Client: The target is an HTH merR-type domain-containing protein from Streptomyces: MAPNFPLMTASDAASLAGVRPGTIRNWRYLGYITPVASRTSRYPLYDIAEVLATCGRRGCTRELCAAAAAEHDLEDVLLRGMLVNAA

The starting antibody Fv, numbered sequentially along each chain, is: VH: EVQLVESGGGLVQPGGSLRLSCAASGFTLQFSIMHWVRQAPGKGLEWIGEILFNSEITNVHEKFKDRFTISVDKAKNSAYLQMNSLRAEDTAVYYCTRTKLIRSSIDAMDVWGQGTLVTVSS VL: DIQLTQSPSSLSASVGDRVTITCRASESISLDGINYLQWYQQKPGKAPKLLIYAASNLESGVPSRFSGSGSGTDFTLTISSLQPEDFATYYCQQSRSDYTFGQGTKLEIK

Here is the predicted structure of the unmutated complex.
Amino acid sequence: MAPNFPLMTASDAASLAGVRPGTIRNWRYLGYITPVASRTSRYPLYDIAEVLATCGRRGCTRELCAAAAAEHDLEDVLLRGMLVNAA
Amino acid sequence: EVQLVESGGGLVQPGGSLRLSCAASGFTLQFSIMHWVRQAPGKGLEWIGEILFNSEITNVHEKFKDRFTISVDKAKNSAYLQMNSLRAEDTAVYYCTRTKLIRSSIDAMDVWGQGTLVTVSS
Amino acid sequence: DIQLTQSPSSLSASVGDRVTITCRASESISLDGINYLQWYQQKPGKAPKLLIYAASNLESGVPSRFSGSGSGTDFTLTISSLQPEDFATYYCQQSRSDYTFGQGTKLEIK
């Protein structure tokens, strides 16, 4: 049972994370992030919670990540990723 | 109150062009996919294409790709359908509708406009 | 394109009847446990209204007498006890590859 968080394109995720869209696609290739299943789109879509978690784990945070985490009550998700990164 | 309102329909001659507008009120389209769907008189529904409002990525059905384009104006919270080289068979009521960029309901067209009639006739 | 064929094309029924409408896809519209099938109701002169998404999920505000089932190529919309406001045309729609609608099923008062 997945929460009903917004979905994002690689471009939207990149803007949020402060990286290029190619970096998001490379994260997918390496298994750091997984797109949601969708058959109506010819483009991968990512759950914002997973994007924020990955941002924390990869150490790629911007003020936008903190703001988005607060807006969607996902500060916990961002923090947990950051803690994994520091370990 | 969530609404979509289409406008810009009317009578046009074969070979002509027309631009339809779809304005949203009561919600922002930032996390929405906007779709255009048409219905010829007495016929069923036919999907034309979609646009992701924020990223502006489009997917138009191959049948229409050469003649129809979809765009958005973020400042006006609106989507558009540009129709060129119109033919008699393009006569239909044109609806805009949206799906939410949410995993559980990404394919669910949950808000529809009232439709705007386009008549292509000599 | 994936074609959807609805059965029957039209149906007469009385208030209180149990009604079943089927939708058959030309190829499977299920993938990884997800059914890419929606149901809509349309009354004359009105836009379609979403009833069911992902084959079996009832849209918010839709009466519980509506239900959906099926997987693969065969899907069913059921109205358990028909009400006067349910006389309309019903469309299935697949979302696995672009979007395709069925031809519609007109439900009329007997």

Consultant: All structures and binding changes here are computed predictions, unconfirmed by measurement.

Client: The first variant combines VH S55G, L101Y and I102F with VL D98N. VH L101 makes a backbone hydrogen bond with target L7 and rests against target L7 and L45. VH I102 contacts target N4, VH S55 grazes target T9, and VL D98 grazes target R39 and R42. Is this favourable or unfavourable for binding?

Consultant: Strongly unfavourable in the prediction, so the starting design remains the parent sequence. No reliable binding arrangement emerges. The aromatic rings may crowd the interface, but no single replacement can be blamed.

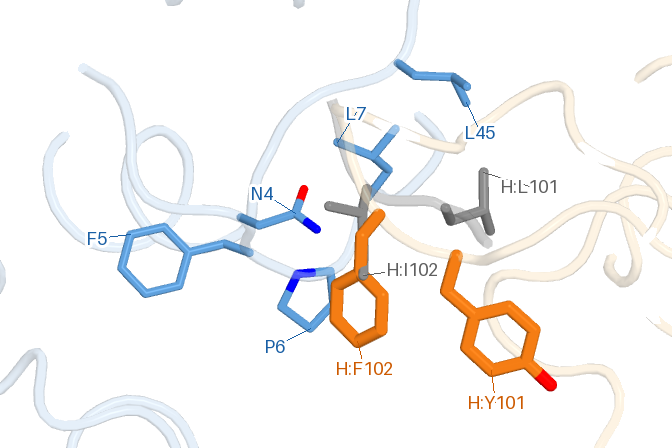
VH L101Y and I102F near target N4, L7 and L45, with old side chains gray, new ones orange and target residues blue. The close-ups each come from a single predicted structure, whose polar contacts are dashed; some don't hold up in repeat predictions, and the text doesn't count them.

Client: VH N59 hydrogen-bonds to target R42. Does the VH N59K variant bind more tightly than the parent sequence?

Consultant: No, it is predicted to bind about as tightly, and is not kept. Lysine lies against target R42, bringing positive charges together. Packing may offset the repulsion.

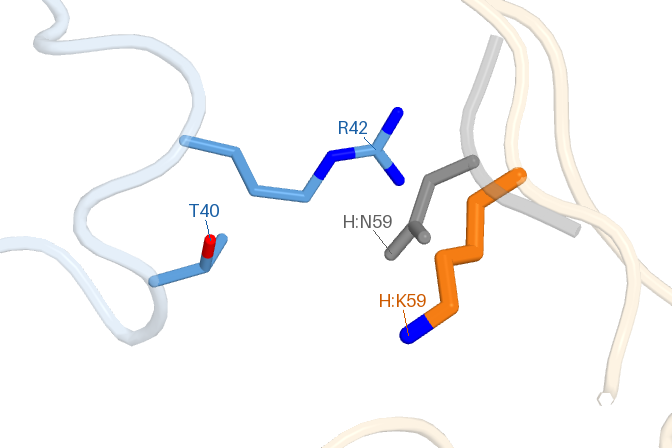
VH N59K beside target T40 and R42.

Client: VL I34 has no lasting target contact, and VL S97 brushes target R39. Could VL I34V with S97E weaken the interaction?

Consultant: Unlikely; modelled binding stays similar, and the parent sequence stands. Valine also finds no steady partner, and glutamate only skims target R42, probably too little contact for the opposite charges to help.

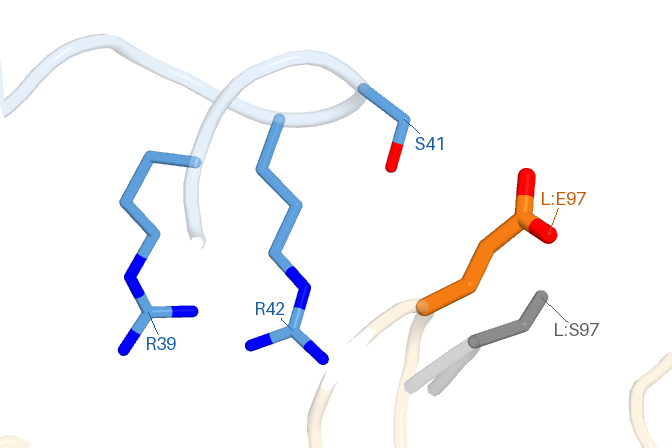
VL S97E with target R39, S41 and R42.

Client: In CDR-H3, VH I102 rests against target N4, and VH S104 hydrogen-bonds to it. Would VH I102T with S104H bind less well than the parent sequence?

Consultant: No, it is predicted to bind better, and becomes the parent sequence. Threonine hydrogen-bonds to target N4 and fits against target N4, F5 and P6. Histidine covers target M1, A2 and N4, bonding to the backbone of target A2 while its own backbone bonds to target N4. VH R103 and S105 also gain hydrogen bonds to target N4, though VH R103 leaves target L7. This polar network probably suits the target's N-terminal stretch, and the credit belongs to the pair.

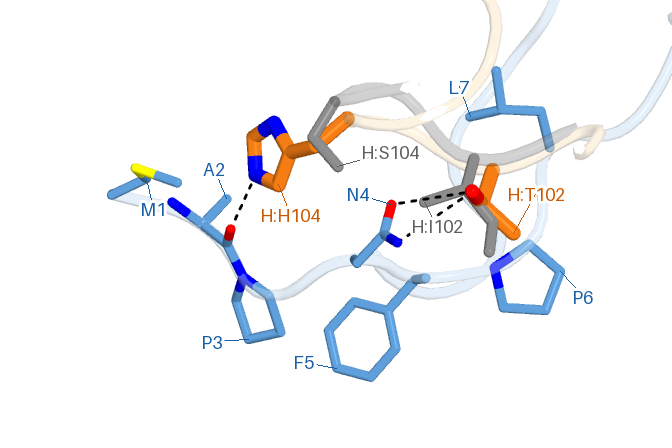
VH I102T and S104H along target M1 to L7.

Client: VH S55 grazes target T9, while VL Y99 lies against target R39 and hydrogen-bonds to it. Is VH S55N with VL Y99H favourable or unfavourable?

Consultant: Unfavourable, as computed, so both are dropped. Asparagine gains a hydrogen bond to target T9, but histidine holds no steady contact. Losing tyrosine's reach to target R39 probably outweighs the gain.

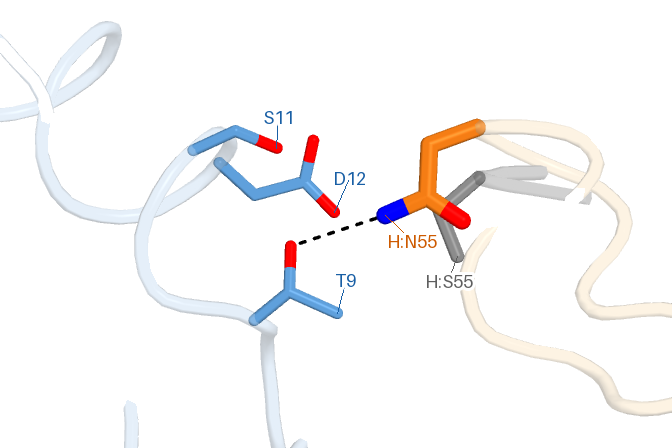
VH S55N near target T9, S11 and D12.

Client: VH I33, in CDR-H1, lightly touches target R39 and Y43. Does VH I33L tighten binding?

Consultant: No, predicted binding is weaker, and the parent sequence stays. Leucine grazes only target Y43. VH L101 loses its packing against target L7 and L45, as does VH H104 against target A2, suggesting that the altered branching unsettles CDR-H3 in this background.

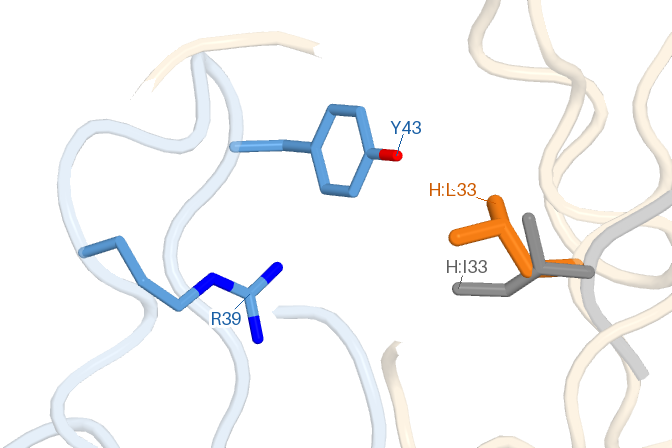
VH I33L beside target R39 and Y43.

Client: VH I33 borders target R39 and Y43, and VH L101 sits against target L7 and L45. Could VH I33M with L101V weaken the interaction?

Consultant: Yes, it is expected to weaken it greatly, and is set aside. The complex is too uncertain to show contacts. Valine may be too short for the two target leucines, although methionine could also be responsible.

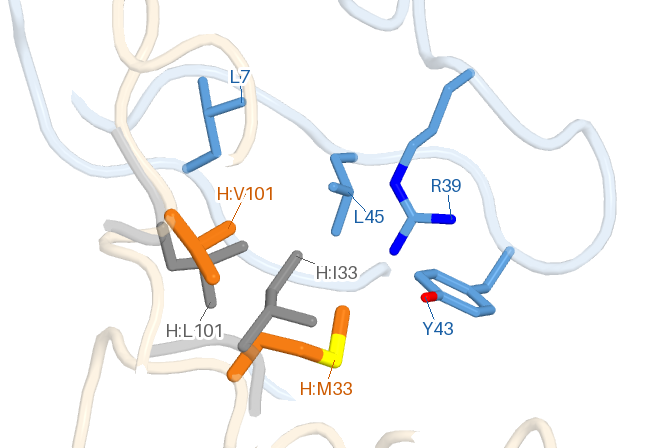
VH L101V and I33M with target L7, R39, Y43 and L45.

Client: Next come VH I33D, N59M and T102Q with VL L31I. VH N59 and T102 hydrogen-bond to target R42 and N4 respectively, VH I33 skims target R39 and Y43, and VL L31 skims target A37. Would this variant bind less well?

Consultant: Yes, far less well by prediction, so nothing carries forward. It has no dependable placement on the target. Replacing two hydrogen-bonding residues or introducing a charge could be costly, but these effects cannot be separated.

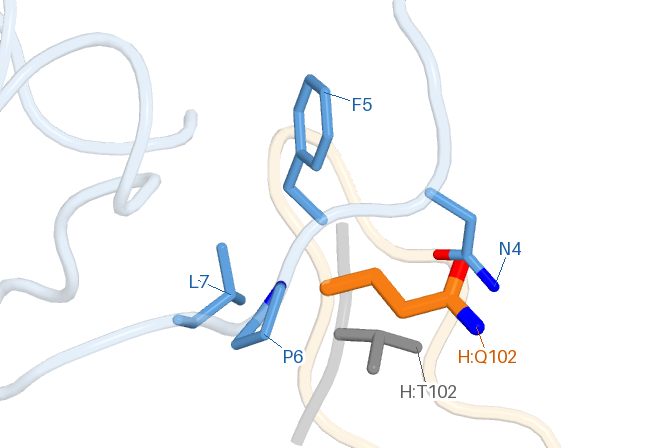
VH T102Q, overlaid on the parent's pose, with target N4, F5, P6 and L7.

Client: Consider VH T102R, R103T, I106T and D110E. VH T102 bonds to target N4, VH R103 forms a salt bridge with target D47, VH I106 contacts target L7 and R39, and VH D110 has no steady target partner. Favourable or unfavourable?

Consultant: Predicted to be unfavourable, and not kept. The antibody shifts. VH R102 touches target N4 and P6 without the hydrogen bond, VH T103 retains backbone bonds but no salt bridge, and VH T106 trades packing for a backbone bond to target R39. VH E110 stays unengaged. VH E50 also loses its salt bridge with target R39. These losses probably outweigh new contacts from VH F31 to target P6 and M8.

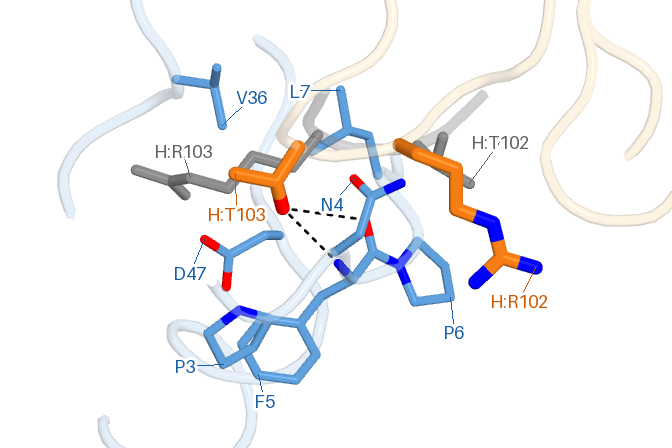
VH R103T and T102R near target N4, F5, P6 and D47.

Client: VH I106 leans on target L7 and R39. Does VH I106F bind more tightly than the parent sequence?

Consultant: No, computed binding is about equal, so isoleucine stays. Phenylalanine makes no lasting contact, and VH E50 and S105 lose bonds to the target. VH F31 now meets target P6 and H72, which may compensate, though the contacts do not fully explain the tie.

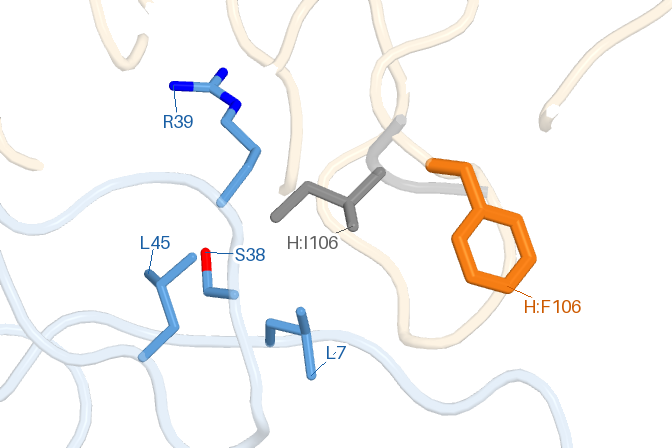
VH I106F with target L7, S38, R39 and L45.

Client: VH L52 and I57 rest against target Y43, VH L101 against target L7 and L45, and VH H104 against target M1, A2 and N4. Could VH L52E, I57E, L101F and H104Y weaken the interaction?

Consultant: Yes, severely, according to the prediction, and the parent sequence stands. No trustworthy complex emerges. Two glutamates may suit the ring of target Y43 poorly, and larger rings may not fit in CDR-H3.

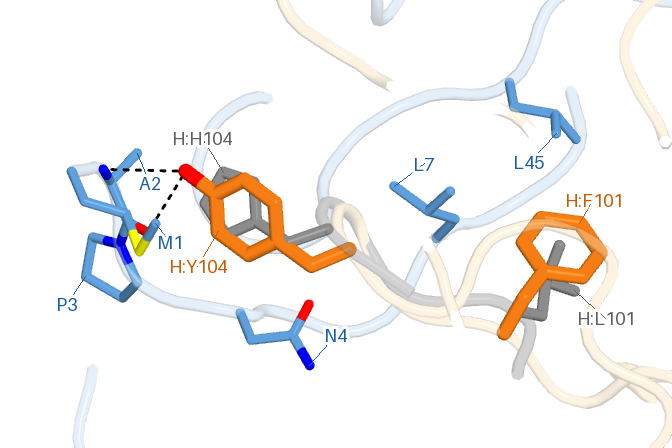
VH H104Y and L101F near target M1, A2, N4, L7 and L45.

Client: Another variant has VH L52S, L101F and R103N with VL Y99S. The current residues engage target Y43, L7, D47 and R39 respectively. Would it bind less well?

Consultant: Yes, it is modelled as much weaker and is discarded. Its position on the target is unresolved, plausibly because several anchoring side chains change at once.

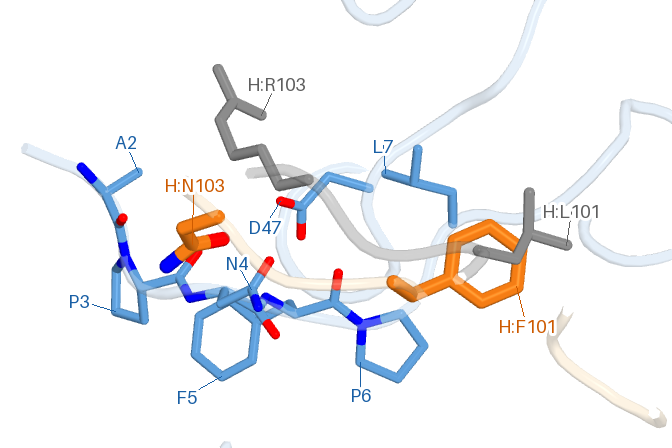
VH R103N and L101F, overlaid on the parent's pose, with target N4, F5, L7 and D47.

Client: VH S105 hydrogen-bonds to target N4. Is VH S105G favourable or unfavourable?

Consultant: Favourable in the prediction, and this becomes the parent sequence. Glycine only brushes target N4, but VH R103 now settles against target L7 and V36. Glycine's backbone freedom probably lets the loop seat better, repaying the lost bond.

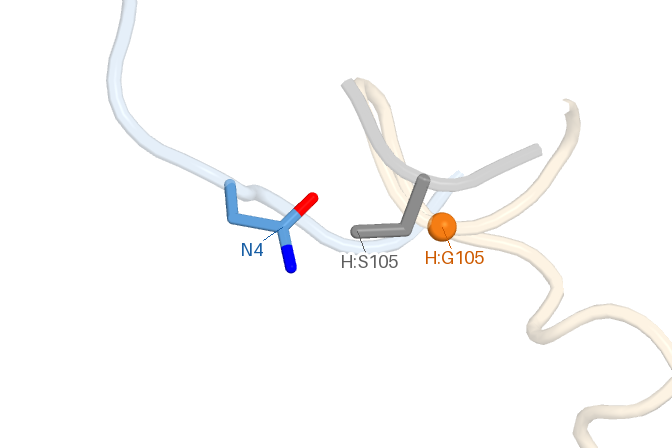
VH S105G beside target N4.

Client: VH I33 grazes target Y43 and VH I57 rests on it, while VL Y36 lies against target S38 and VL N57 skims target M1. Do VH I33L and I57P with VL Y36H and N57Q tighten binding?

Consultant: Yes, predicted binding is tighter, and all four enter the parent sequence. Proline keeps the contact with target Y43, leucine grazes target R39 and Y43, and glutamine fits against target M1, perhaps through its longer reach. Histidine only brushes target S38, which VL L31 now covers, and VL D98 loses a salt bridge with target R42. Since VH I33L alone is unfavourable in the earlier parent, the other changes may accommodate or outweigh it.

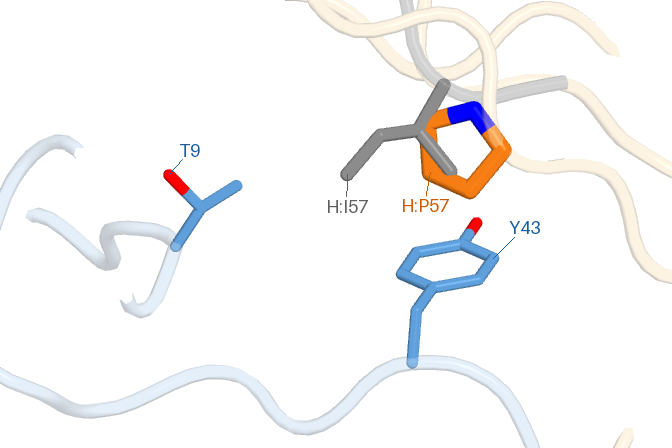
VH I57P with target T9 and Y43.

Client: VH N59 both hydrogen-bonds to target R42 and lies against it. Could VH N59K weaken the interaction in this background?

Consultant: Unlikely; it is expected to stay similar, and asparagine is retained. Lysine puts its positive charge near target R42 while VH K65 is no longer close, possibly exchanging one repulsion for another. VH L101 also loses its packing against target L45.

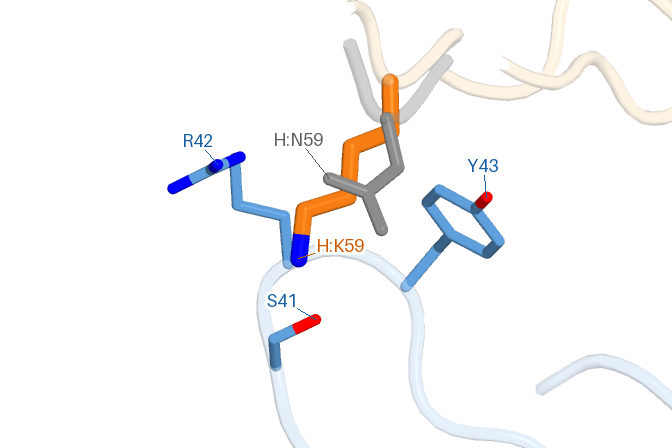
VH N59K near target S41, R42 and Y43.

Client: Would VH N59G, removing that side chain and its bond to target R42, bind less well?

Consultant: No, about as well by prediction, and it is not adopted. Glycine just skims target R42 and Y43. VH T102 gains packing against target N4, VH L101 loses it against target L45, and VH K65 again ends up away from target R42. The asparagine's bond appears dispensable.

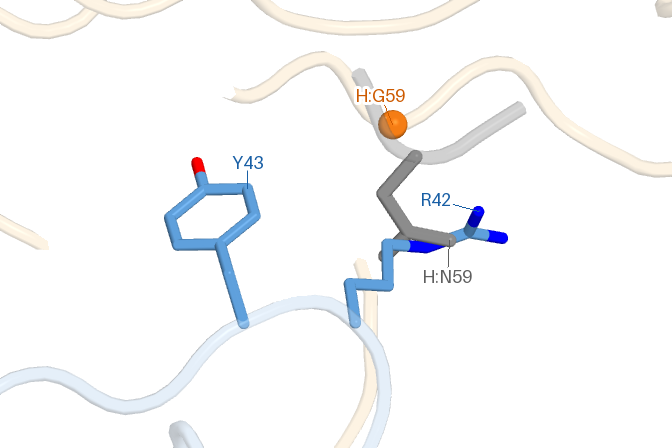
VH N59G beside target R42 and Y43.

Client: Which design comes out best overall?

Consultant: The one carrying VH I33L, I57P, I102T, S104H and S105G with VL Y36H and N57Q: VH: EVQLVESGGGLVQPGGSLRLSCAASGFTLQFSLMHWVRQAPGKGLEWIGEILFNSEPTNVHEKFKDRFTISVDKAKNSAYLQMNSLRAEDTAVYYCTRTKLTRHGIDAMDVWGQGTLVTVSS VL: DIQLTQSPSSLSASVGDRVTITCRASESISLDGINHLQWYQQKPGKAPKLLIYAASQLESGVPSRFSGSGSGTDFTLTISSLQPEDFATYYCQQSRSDYTFGQGTKLEIK

It is predicted to bind far better than the starting design, with moderate confidence in the modelled interface.

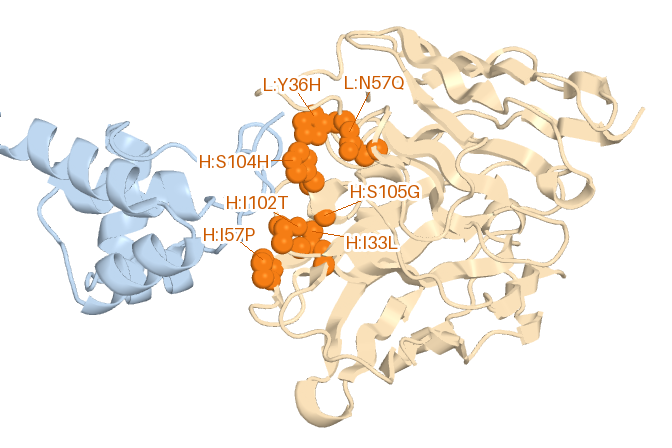
The whole final complex, with the target pale blue, the binder pale orange and side chains that differ from the start as orange spheres.

Client: What does this target want from a binder?

Consultant: The predictions favour a CDR-H3 that follows the target's N-terminal loop. That means leucine at VH 101 against target L7 and L45, the polar pair VH T102 and H104 around target N4, arginine at VH 103 for target D47, and flexible glycine at VH 105.

They also favour nonpolar side chains at VH 52 and 57 against target Y43, with acidic VH E50 and the hydrogen-bonding VL Y99 holding target R39. VH 59 tolerates lysine or glycine without benefit.

The predictions argue against shortening VL Y99 or VH R103, putting acidic residues at VH 52 and 57, or replacing VH L101 with an aromatic residue or valine. Each of those warnings comes from variants with several replacements, so the individual costs remain uncertain.